Recognition of an archaeal nucleotidyltransferase domain by a minibinder

A surface that mixes nonpolar side chains with carboxylates and exposed backbone poses a double problem: a partner must cover the nonpolar groups while compensating any polar group that it deprives of water. The site considered here, on a nucleotidyltransferase domain-containing protein from the DPANN group, was such a surface, formed from a strand, helical segments and loops rich in acidic residues. Every statement about binding below, like every structure, came from computation rather than experiment.

Target sequence: MDNKYKIINYLGKHPDNVYTMHELSKILNIPYASFYRTIESMKDLLNIIKIGKSKVIKLNGKNSIVKTHLILSSDEERKDYLKKQPIINKIYQELNTKDVVVLFGSYAKKNQTEKSDIDLIIINKEGNKSISFSKYEVLFKIKINPIFITKGEFKLMIKDSEENVGKQALYNNIILNNPEKFWGLVFNGV

Starting minibinder: MSVQESVRAAARRLRRRGRPAAVYLYGPRNDRIVIKASDGRRAEFHASDPIDEVLRRLAELER

Folding the sequences together gives this model.
Amino acid sequence: MDNKYKIINYLGKHPDNVYTMHELSKILNIPYASFYRTIESMKDLLNIIKIGKSKVIKLNGKNSIVKTHLILSSDEERKDYLKKQPIINKIYQELNTKDVVVLFGSYAKKNQTEKSDIDLIIINKEGNKSISFSKYEVLFKIKINPIFITKGEFKLMIKDSEENVGKQALYNNIILNNPEKFWGLVFNGV
Amino acid sequence: MSVQESVRAAARRLRRRGRPAAVYLYGPRNDRIVIKASDGRRAEFHASDPIDEVLRRLAELER
């Protein structure tokens, strides 16, 4: 994933955080010179404010093209992830739903063990149990924990001050289905 | 059926009756389950709570 997508994807996953240029460069492991050039090329997507000797960065939520870049970044992230995850790729290839489907937890953080469950959030209008994953549990001898939530519940949880499942899914995720709706819920609800 | 699923089922029943409700999962293990109804009623449960007591308290919330 290129540096522009790394930057916008990370900022989207932390929409209420403000970062200095040096902090974000360090978090993303991008050499500062390259980071700086990338920021200069994407200023229209950002709000950059000088505070003392530092510049702080957040996404420009008023710029409608920001969501388009977020969607593209999530698609690139998924493609890179699935190359190394055949079980998740099988699930992804067979999804037939309009619902938002998000991988989170240890698998999304890439710190899973063989005993780790696959954690999924499915977002739809009524929080309905719209998808069964039982065939994959049998086929691959794994446990899958799908959590079905409403669009309203997700929007409320990501704005809540307390740690919750919505924030966990926002901060560390691979979007398996409908990234357009996902990012619409994150940014249109402001 | 788990505590979390029981609370979600209660929220769905309330919504079907025109009484909006939301369910929040708090904590690093998502083991604190809170239901908040639009009328200001709320209840908090833990994933390890006895299921019979959870169902009783949910029935009272749903009245």
């Amino acid at each position: 994933m290129d540096n522009k997508y790394k930057i916008i994807n990370y900022l989207g996953k932390h929409p209420d955080n403000v970062y200095t240029m040096h902090e974000l460069s360090k978090i993303l492991n991008i050499p500062y010179a390259s980071f700086y050039r990338t920021i200069e090329s994407m200023k229209d997507l950002l709000n950059i404010i000088k505070i003392g000797k530092s510049k702080v960065i957040k996404l420009n939520g008023k710029n409608s093209i920001v969501k388009t870049h977020l969607i593209l970044s999530s698609d690139e992230e998924r493609k890179d992830y699935l190359k190394k995850q055949p079980i998740i790729n099988k699930i992804y290839q067979e999804l037939n739903t309009k619902d938002v489907v998000v991988l989170f937890g240890s698998y999304a953080k890439k710190n899973q063990t063989e005993k780790s469950d696959i954690d999924l959030i499915i977002i739809n209008k009524e929080g309905n149990k719209s998808i069964s994953f039982s065939k994959y549990e049998v086929l691959f001898k794994i446990k899958i924990n799908p959590i079905f939530i409403t669009k309203g519940e997700f929007k409320l949880m990501i704005k809540d001050s307390e740690e919750n499942v919505g924030k966990q899914a926002l901060y560390n995720n691979i979007i398996l289905n409908n990234p357009e709706k996902f990012w619409g819920l994150v940014f249109n609800g402001v | 059926m788990s505590v979390q699923e029981s609370v979600r089922a209660a929220a769905r029943r309330l919504r079907r009756r025109g009484r909006p409700a939301a369910v929040y999962l708090y904590g690093p293990r998502n083991d604190r389950i809170v239901i908040k109804a639009s009328d200001g009623r709320r209840a908090e449960f833990h994933a390890s709570d006895p299921i019979d007591e959870v169902l009783r308290r949910l029935a009272e919330l749903e009245r």

The binder had 63 residues, so all residues numbered above 100 belong to the target. In the starting model, the binder's first helix directed R8 and R15 toward target E153, while its first strand and the following loop lay across the site and hydrogen-bonded to the backbone of target E163 and V165. Each step was made on, and compared with, the best design so far.

1. The N30L form of the binder was predicted to grip the target more tightly. In the binder's loop, N30 had rested against target V165 and hydrogen-bonded to Q168. Leucine gave up that bond but lay against N164, V165 and Q168, and the backbone of binder P28 gained a hydrogen bond to Q168. Broader packing thus seemed to come at little polar cost. N30L was carried forward.

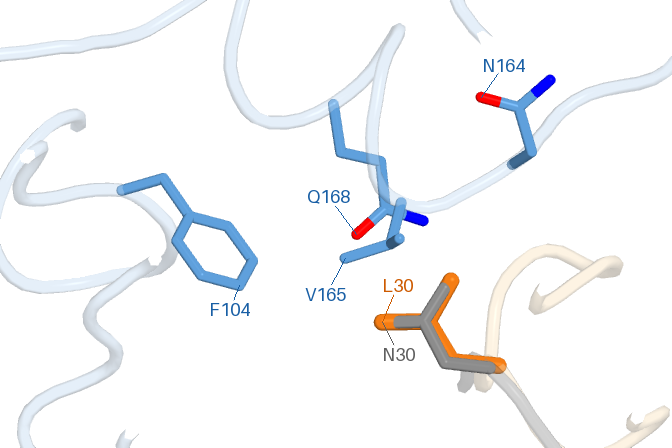
N30L near target F104, N164, V165 and Q168, with the old side chain gray, the new one orange and target residues blue. Each close-up shows one of several predicted models, with close polar atoms joined by dashes; a bond that most other predictions lack is treated as absent in the text.

2. What Y26H did to predicted binding was weaken it greatly. On the binder's first strand, Y26 had hydrogen-bonded to target D160 and pressed against D160, E162 and N164. With histidine, the binder could not be placed reliably. The smaller, more polar ring may have covered this loop poorly, but there were no dependable contacts to confirm it. Tyrosine stayed.

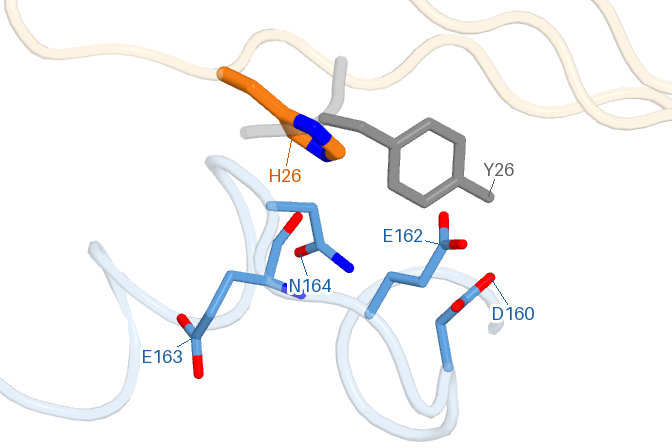
Y26H beside target D160, E162, E163 and N164.

3. In the model, Y24F left the binder holding the target far more tightly. Both rings at this strand position sat against target L156 and M157, and the only other change was a loss of packing between binder A22 and target E153. The contacts did not explain so large a gain, although removing a hydroxyl may have made the ring cheaper to bury on a nonpolar patch. Y24F joined N30L in the best design so far.

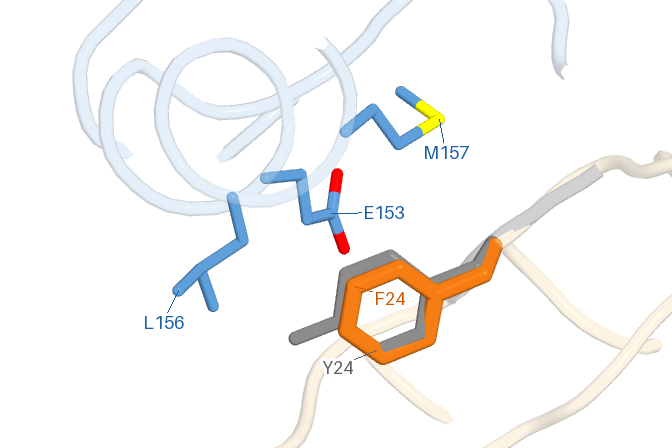
Y24F with target E153, L156 and M157.

4. The form carrying V23L and Y26G was predicted to grip far less tightly. On the strand, binder residue 23 kept its backbone hydrogen bond to target E153. Glycine lost the tyrosine's bond to D160 and only grazed E163, N164 and V165. Amid other shifts, the hydrogen bonds from binder G27 to target E163 and from R15 to E126 disappeared. Removal of the ring was a plausible cause, but the mutations were not separated, and neither was kept.

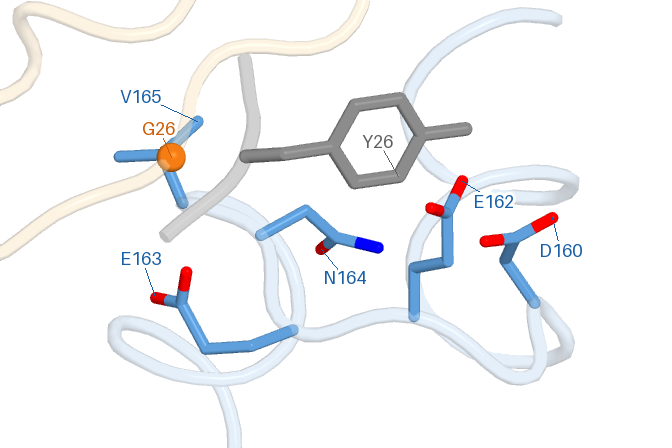
Y26G against target D160 and E162 through V165.

5. What Q4E and R8K together did to computed binding was weaken it sharply. In the first helix, binder residue 4 only brushed target I147 in either form. At position 8, a salt bridge to E153 gave way to a hydrogen bond with the backbone of F148. Binder K36 gained a salt bridge to target D160, but R12 lost its hold on G127 and K129. Lysine's shorter reach or the extra negative charge near an acidic site could have been responsible. Both mutations were dropped.

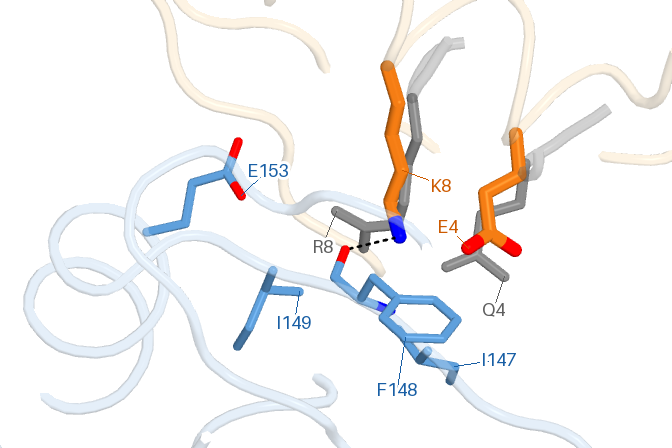
R8K and Q4E with target I147, F148, I149 and E153.

6. By prediction, A22K left the binder attached far less tightly. Binder A22, on the first strand, had made only glancing contact with target E153, and the lysine variant had no trustworthy bound arrangement. A nearby carboxylate need not reward a positive charge, and here there may have been too little room for a long side chain. Alanine was retained.

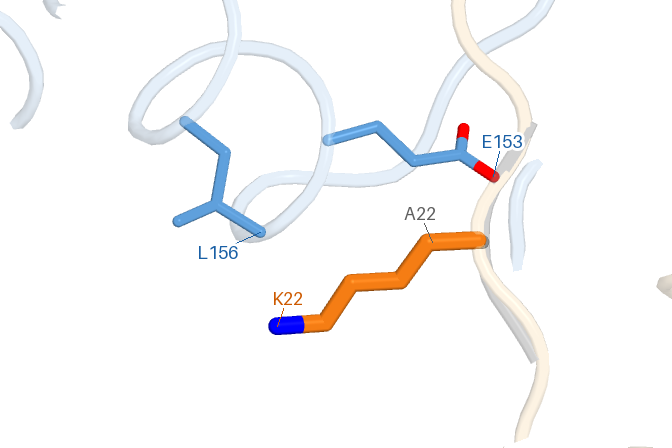
A22K laid onto the earlier design's pose, near target E153 and L156.

7. The Y26I form was expected to grip the target much less tightly. Isoleucine touched target N164 but lacked the tyrosine's contacts with D160 and E162. Binder R12 and R15 also lost hydrogen bonds to the target backbone, although F24, L25 and K36 gained contacts. A side chain branched so close to the backbone may have been the wrong shape for this loop, and the mutation was set aside.

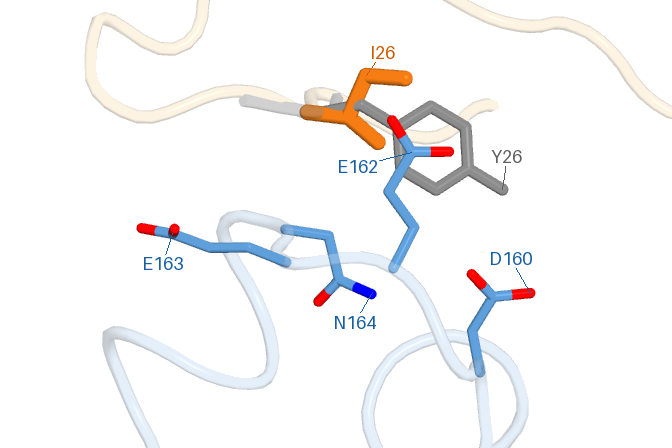
Y26I beside target D160, E162, E163 and N164.

8. What Q4L did to modelled binding was weaken it. Like glutamine, leucine at this helix position scarcely reached target I147, so its nonpolar surface apparently found little to cover. Binder R8 gained a hydrogen bond to the backbone of target F148, while R12 lost its contacts with G127 and K129, suggesting an indirect cost. Glutamine stayed.

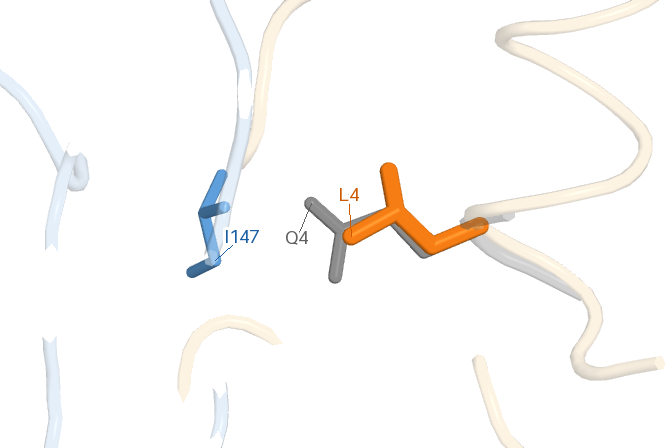
Q4L near target I147.

9. In the calculation, S6L left the binder holding the target about as tightly as before. Neither serine nor leucine at this position in the binder's first helix made lasting contact with the target, which presumably explained why size and polarity mattered so little. The mutation was not carried forward.

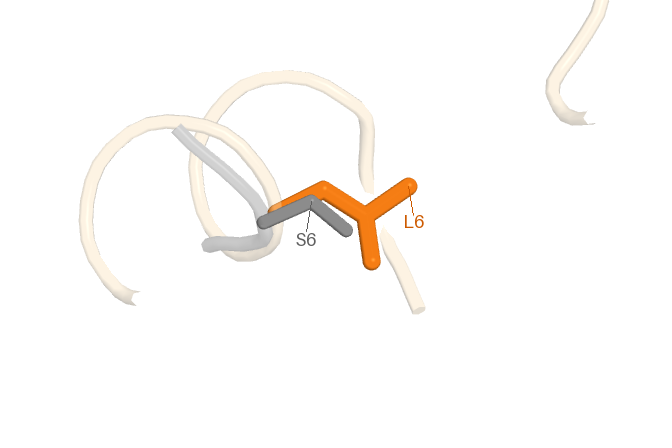
S6L, with no target residue close enough to be drawn.

10. The R12Y form was predicted to grip the target less tightly. From the helix, binder R12 had hydrogen-bonded to the backbone of target G127 and lain against K129, whereas tyrosine merely skimmed N128. A rigid ring probably could not follow the path of arginine's flexible chain. Binder L25 gained contact with target I147, but the variant was not kept.

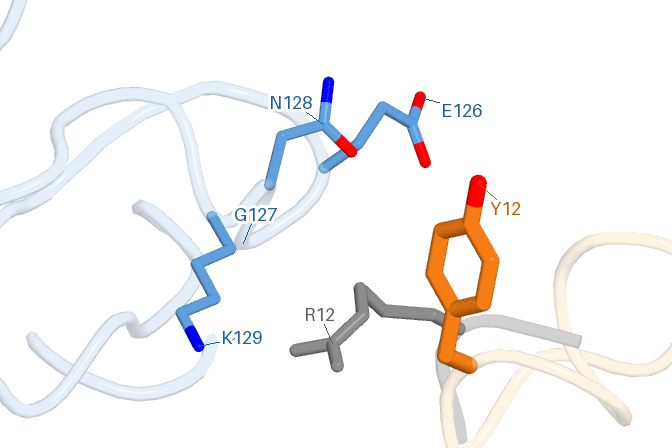
R12Y with target E126, G127, N128 and K129.

11. What A22R and Y26R did to predicted binding was weaken it severely. No reliable complex emerged to compare with the light touch of binder A22 on target E153 or the fit of Y26 against D160, E162 and N164. Both strand positions had already fared badly with single mutations, so either could have contributed. Adding positive charge opposite an acidic surface was evidently not enough, and the pair was discarded.

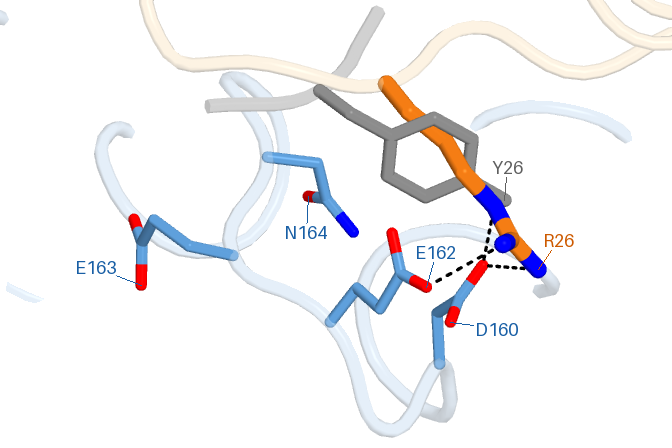
Y26R beside target D160, E162, E163 and N164.

12. As modelled, Y26L left the binder bound about as tightly as before. Leucine leaned on target E162 and made no hydrogen bond to D160, so neither that bond nor an aromatic ring appeared essential. Read alongside histidine, glycine, isoleucine and arginine, the result suggested that this strand position preferred a bulky, largely nonpolar side chain without a branch at the beta carbon. The best design so far kept tyrosine.

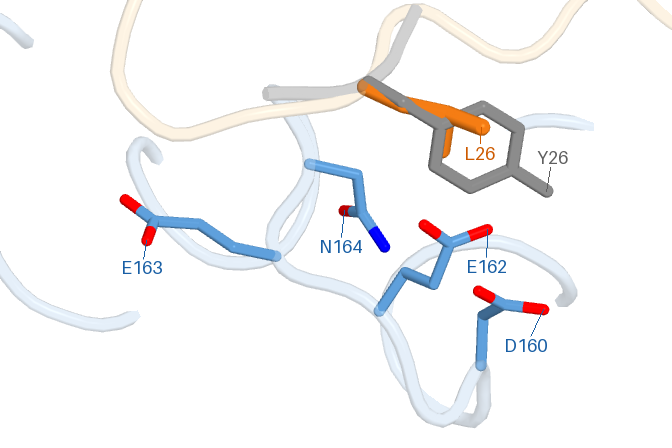
Y26L beside target D160, E162, E163 and N164.

13. The form with F24I and L25Y was computed to grip less tightly. On the binder's strand, I24 retained contact with target M157 but lost L156. Y25 preserved the packing and backbone hydrogen bond with V165 and also reached I147, while binder R12 came away from K129. Poorer coverage of L156 may have outweighed the added contact, though neither mutation was examined alone. Neither was adopted.

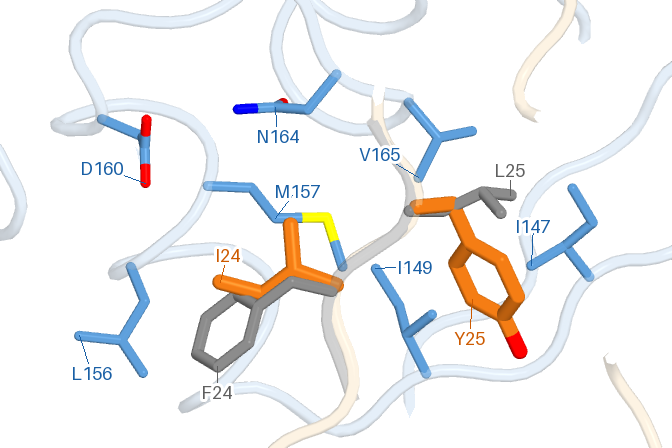
F24I and L25Y among target residues including I147, L156, M157 and V165.

14. What Q4R and G27Q did to expected binding was weaken it greatly. Binder Q4 had hardly met target I147, whereas G27, in the loop, had made a backbone-to-backbone hydrogen bond with E163. The variant could not be positioned with confidence. Glycine permits close approaches and backbone angles that glutamine may have prevented, but an effect of Q4R could not be excluded. Both were dropped.

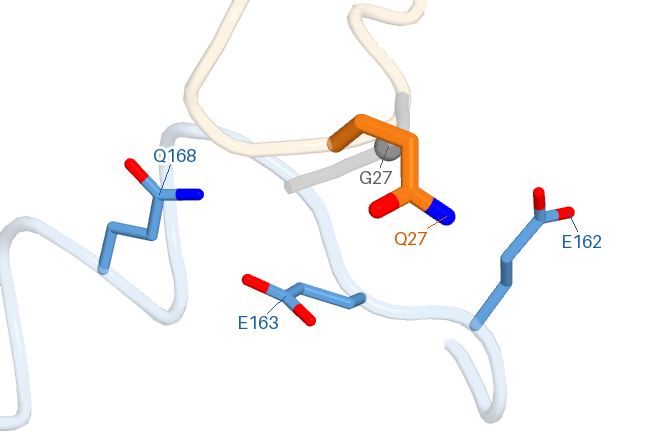
G27Q laid onto the earlier design's pose, near target E162, E163 and Q168.

15. By prediction, R12Q left the binder holding the target less tightly. Glutamine on the helix kept the hydrogen bond to the backbone of target G127 but no longer lay against K129, and new contacts from binder R8 and L25 did not compensate. The hydrogen bond alone therefore seemed insufficient, with arginine's length probably contributing too. R12 remained.

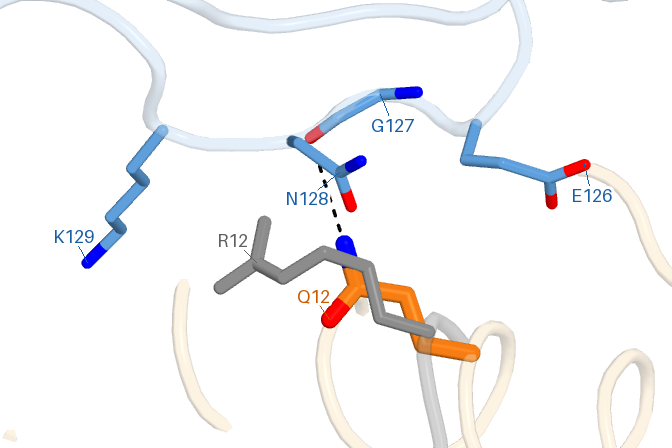
R12Q with target E126, G127, N128 and K129.

16. The form bearing R8F and P28R was predicted to grip the target more tightly. In the binder's helix, position 8 exchanged a salt bridge with target E153 for packing against I147 and I149. In the loop, R28 kept the backbone hydrogen bond that proline had made to Q168. Binder A22 and L25 also settled against E153 and I147, respectively. Covering the isoleucines with a ring was a reasonable explanation, but the credit could not be divided between the mutations. Both entered the best design so far.

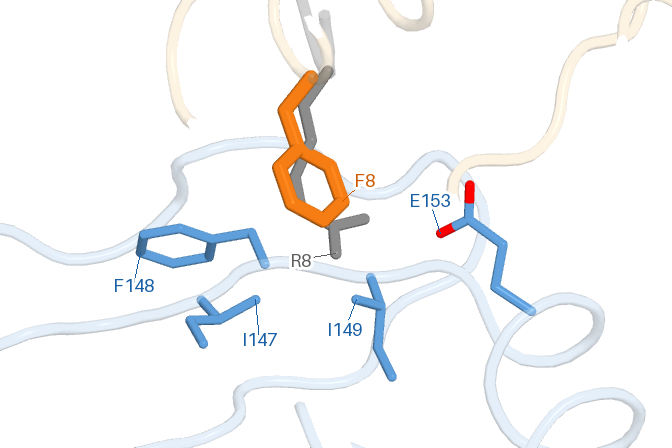
R8F with target I147, F148, I149 and E153.

17. What R12D did to computed binding was weaken it greatly. Binder R12 had been resting against target K129 despite their like charges, yet aspartate formed no salt bridge there, or any persistent contact. Binder R15 also lost its contacts with E126 and T150, and G27 its hydrogen bond to Q168. Aspartate was probably too short, and nearby target carboxylates may have repelled it. Arginine stayed.

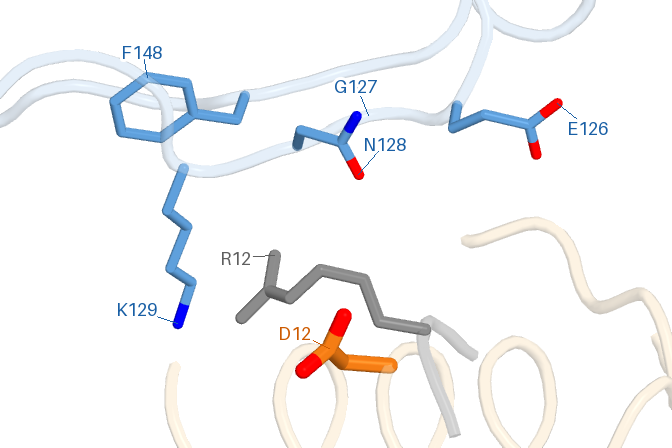
R12D with target E126 through K129 and F148.

18. In the model, R15H left the binder bound far less tightly. From the helix, binder R15 had hydrogen-bonded to the backbone of target E126, lain against T150 and formed a salt bridge with E153. Histidine, shorter and mostly uncharged, only rested on E126. Binder R12 moved from K129 to F148 and E153, apparently without replacing what was lost. The mutation was not kept.

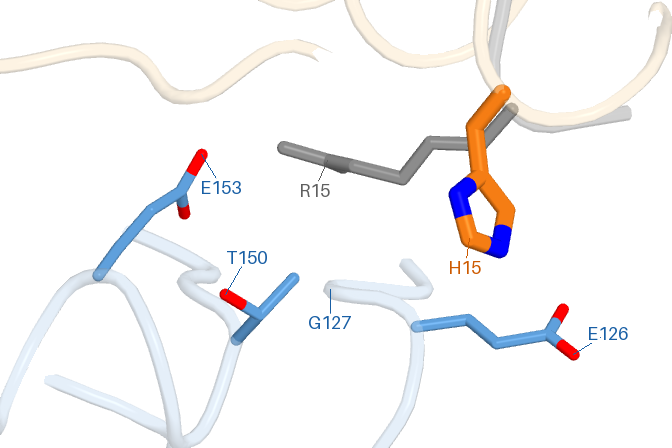
R15H with target E126, G127, T150 and E153.

The best design overall came from step 16 and carried R8F, Y24F, P28R and N30L. Its interface was modelled with confidence, and its predicted binding was far better than that of the starting design.

Final sequence: MSVQESVFAAARRLRRRGRPAAVFLYGRRLDRIVIKASDGRRAEFHASDPIDEVLRRLAELER

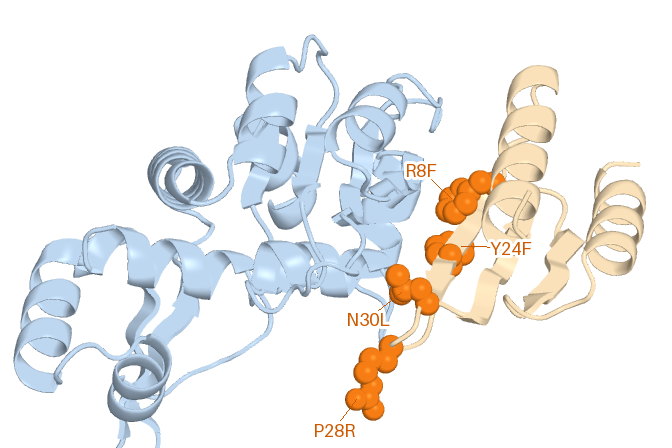
The whole final complex, with the target pale blue, the binder pale orange and side chains that differ from the start as orange spheres.

For this target, the predictions favored a binder strand and loop that combined backbone hydrogen bonds with nonpolar packing. The backbone of binder V23, L25, G27 and R28 engaged target E153, V165, E163 and Q168. Around that framework, position 24 did best with phenylalanine against L156 and M157, position 30 with leucine against N164, V165 and Q168, and position 26 with tyrosine or leucine along the acidic loop. On the helix, the models favored arginine at 12 and 15, long enough to reach the target loop from E126 to K129 and, for R15, to pair with E153. Phenylalanine at 8, over I147 and I149, was favored in company with R28.

The predictions argued against histidine or isoleucine at binder position 26, lysine in place of the small A22, and every replacement tried for R12 or R15. Paired mutations suggested, less directly, keeping G27 and avoiding glycine or arginine at 26. Positions 4 and 6, which had little or no contact with the target, offered no gain. Although the site was acidic, the models favored positive charge where it could reach a specific partner, and well-fitted nonpolar side chains across much of the remaining surface.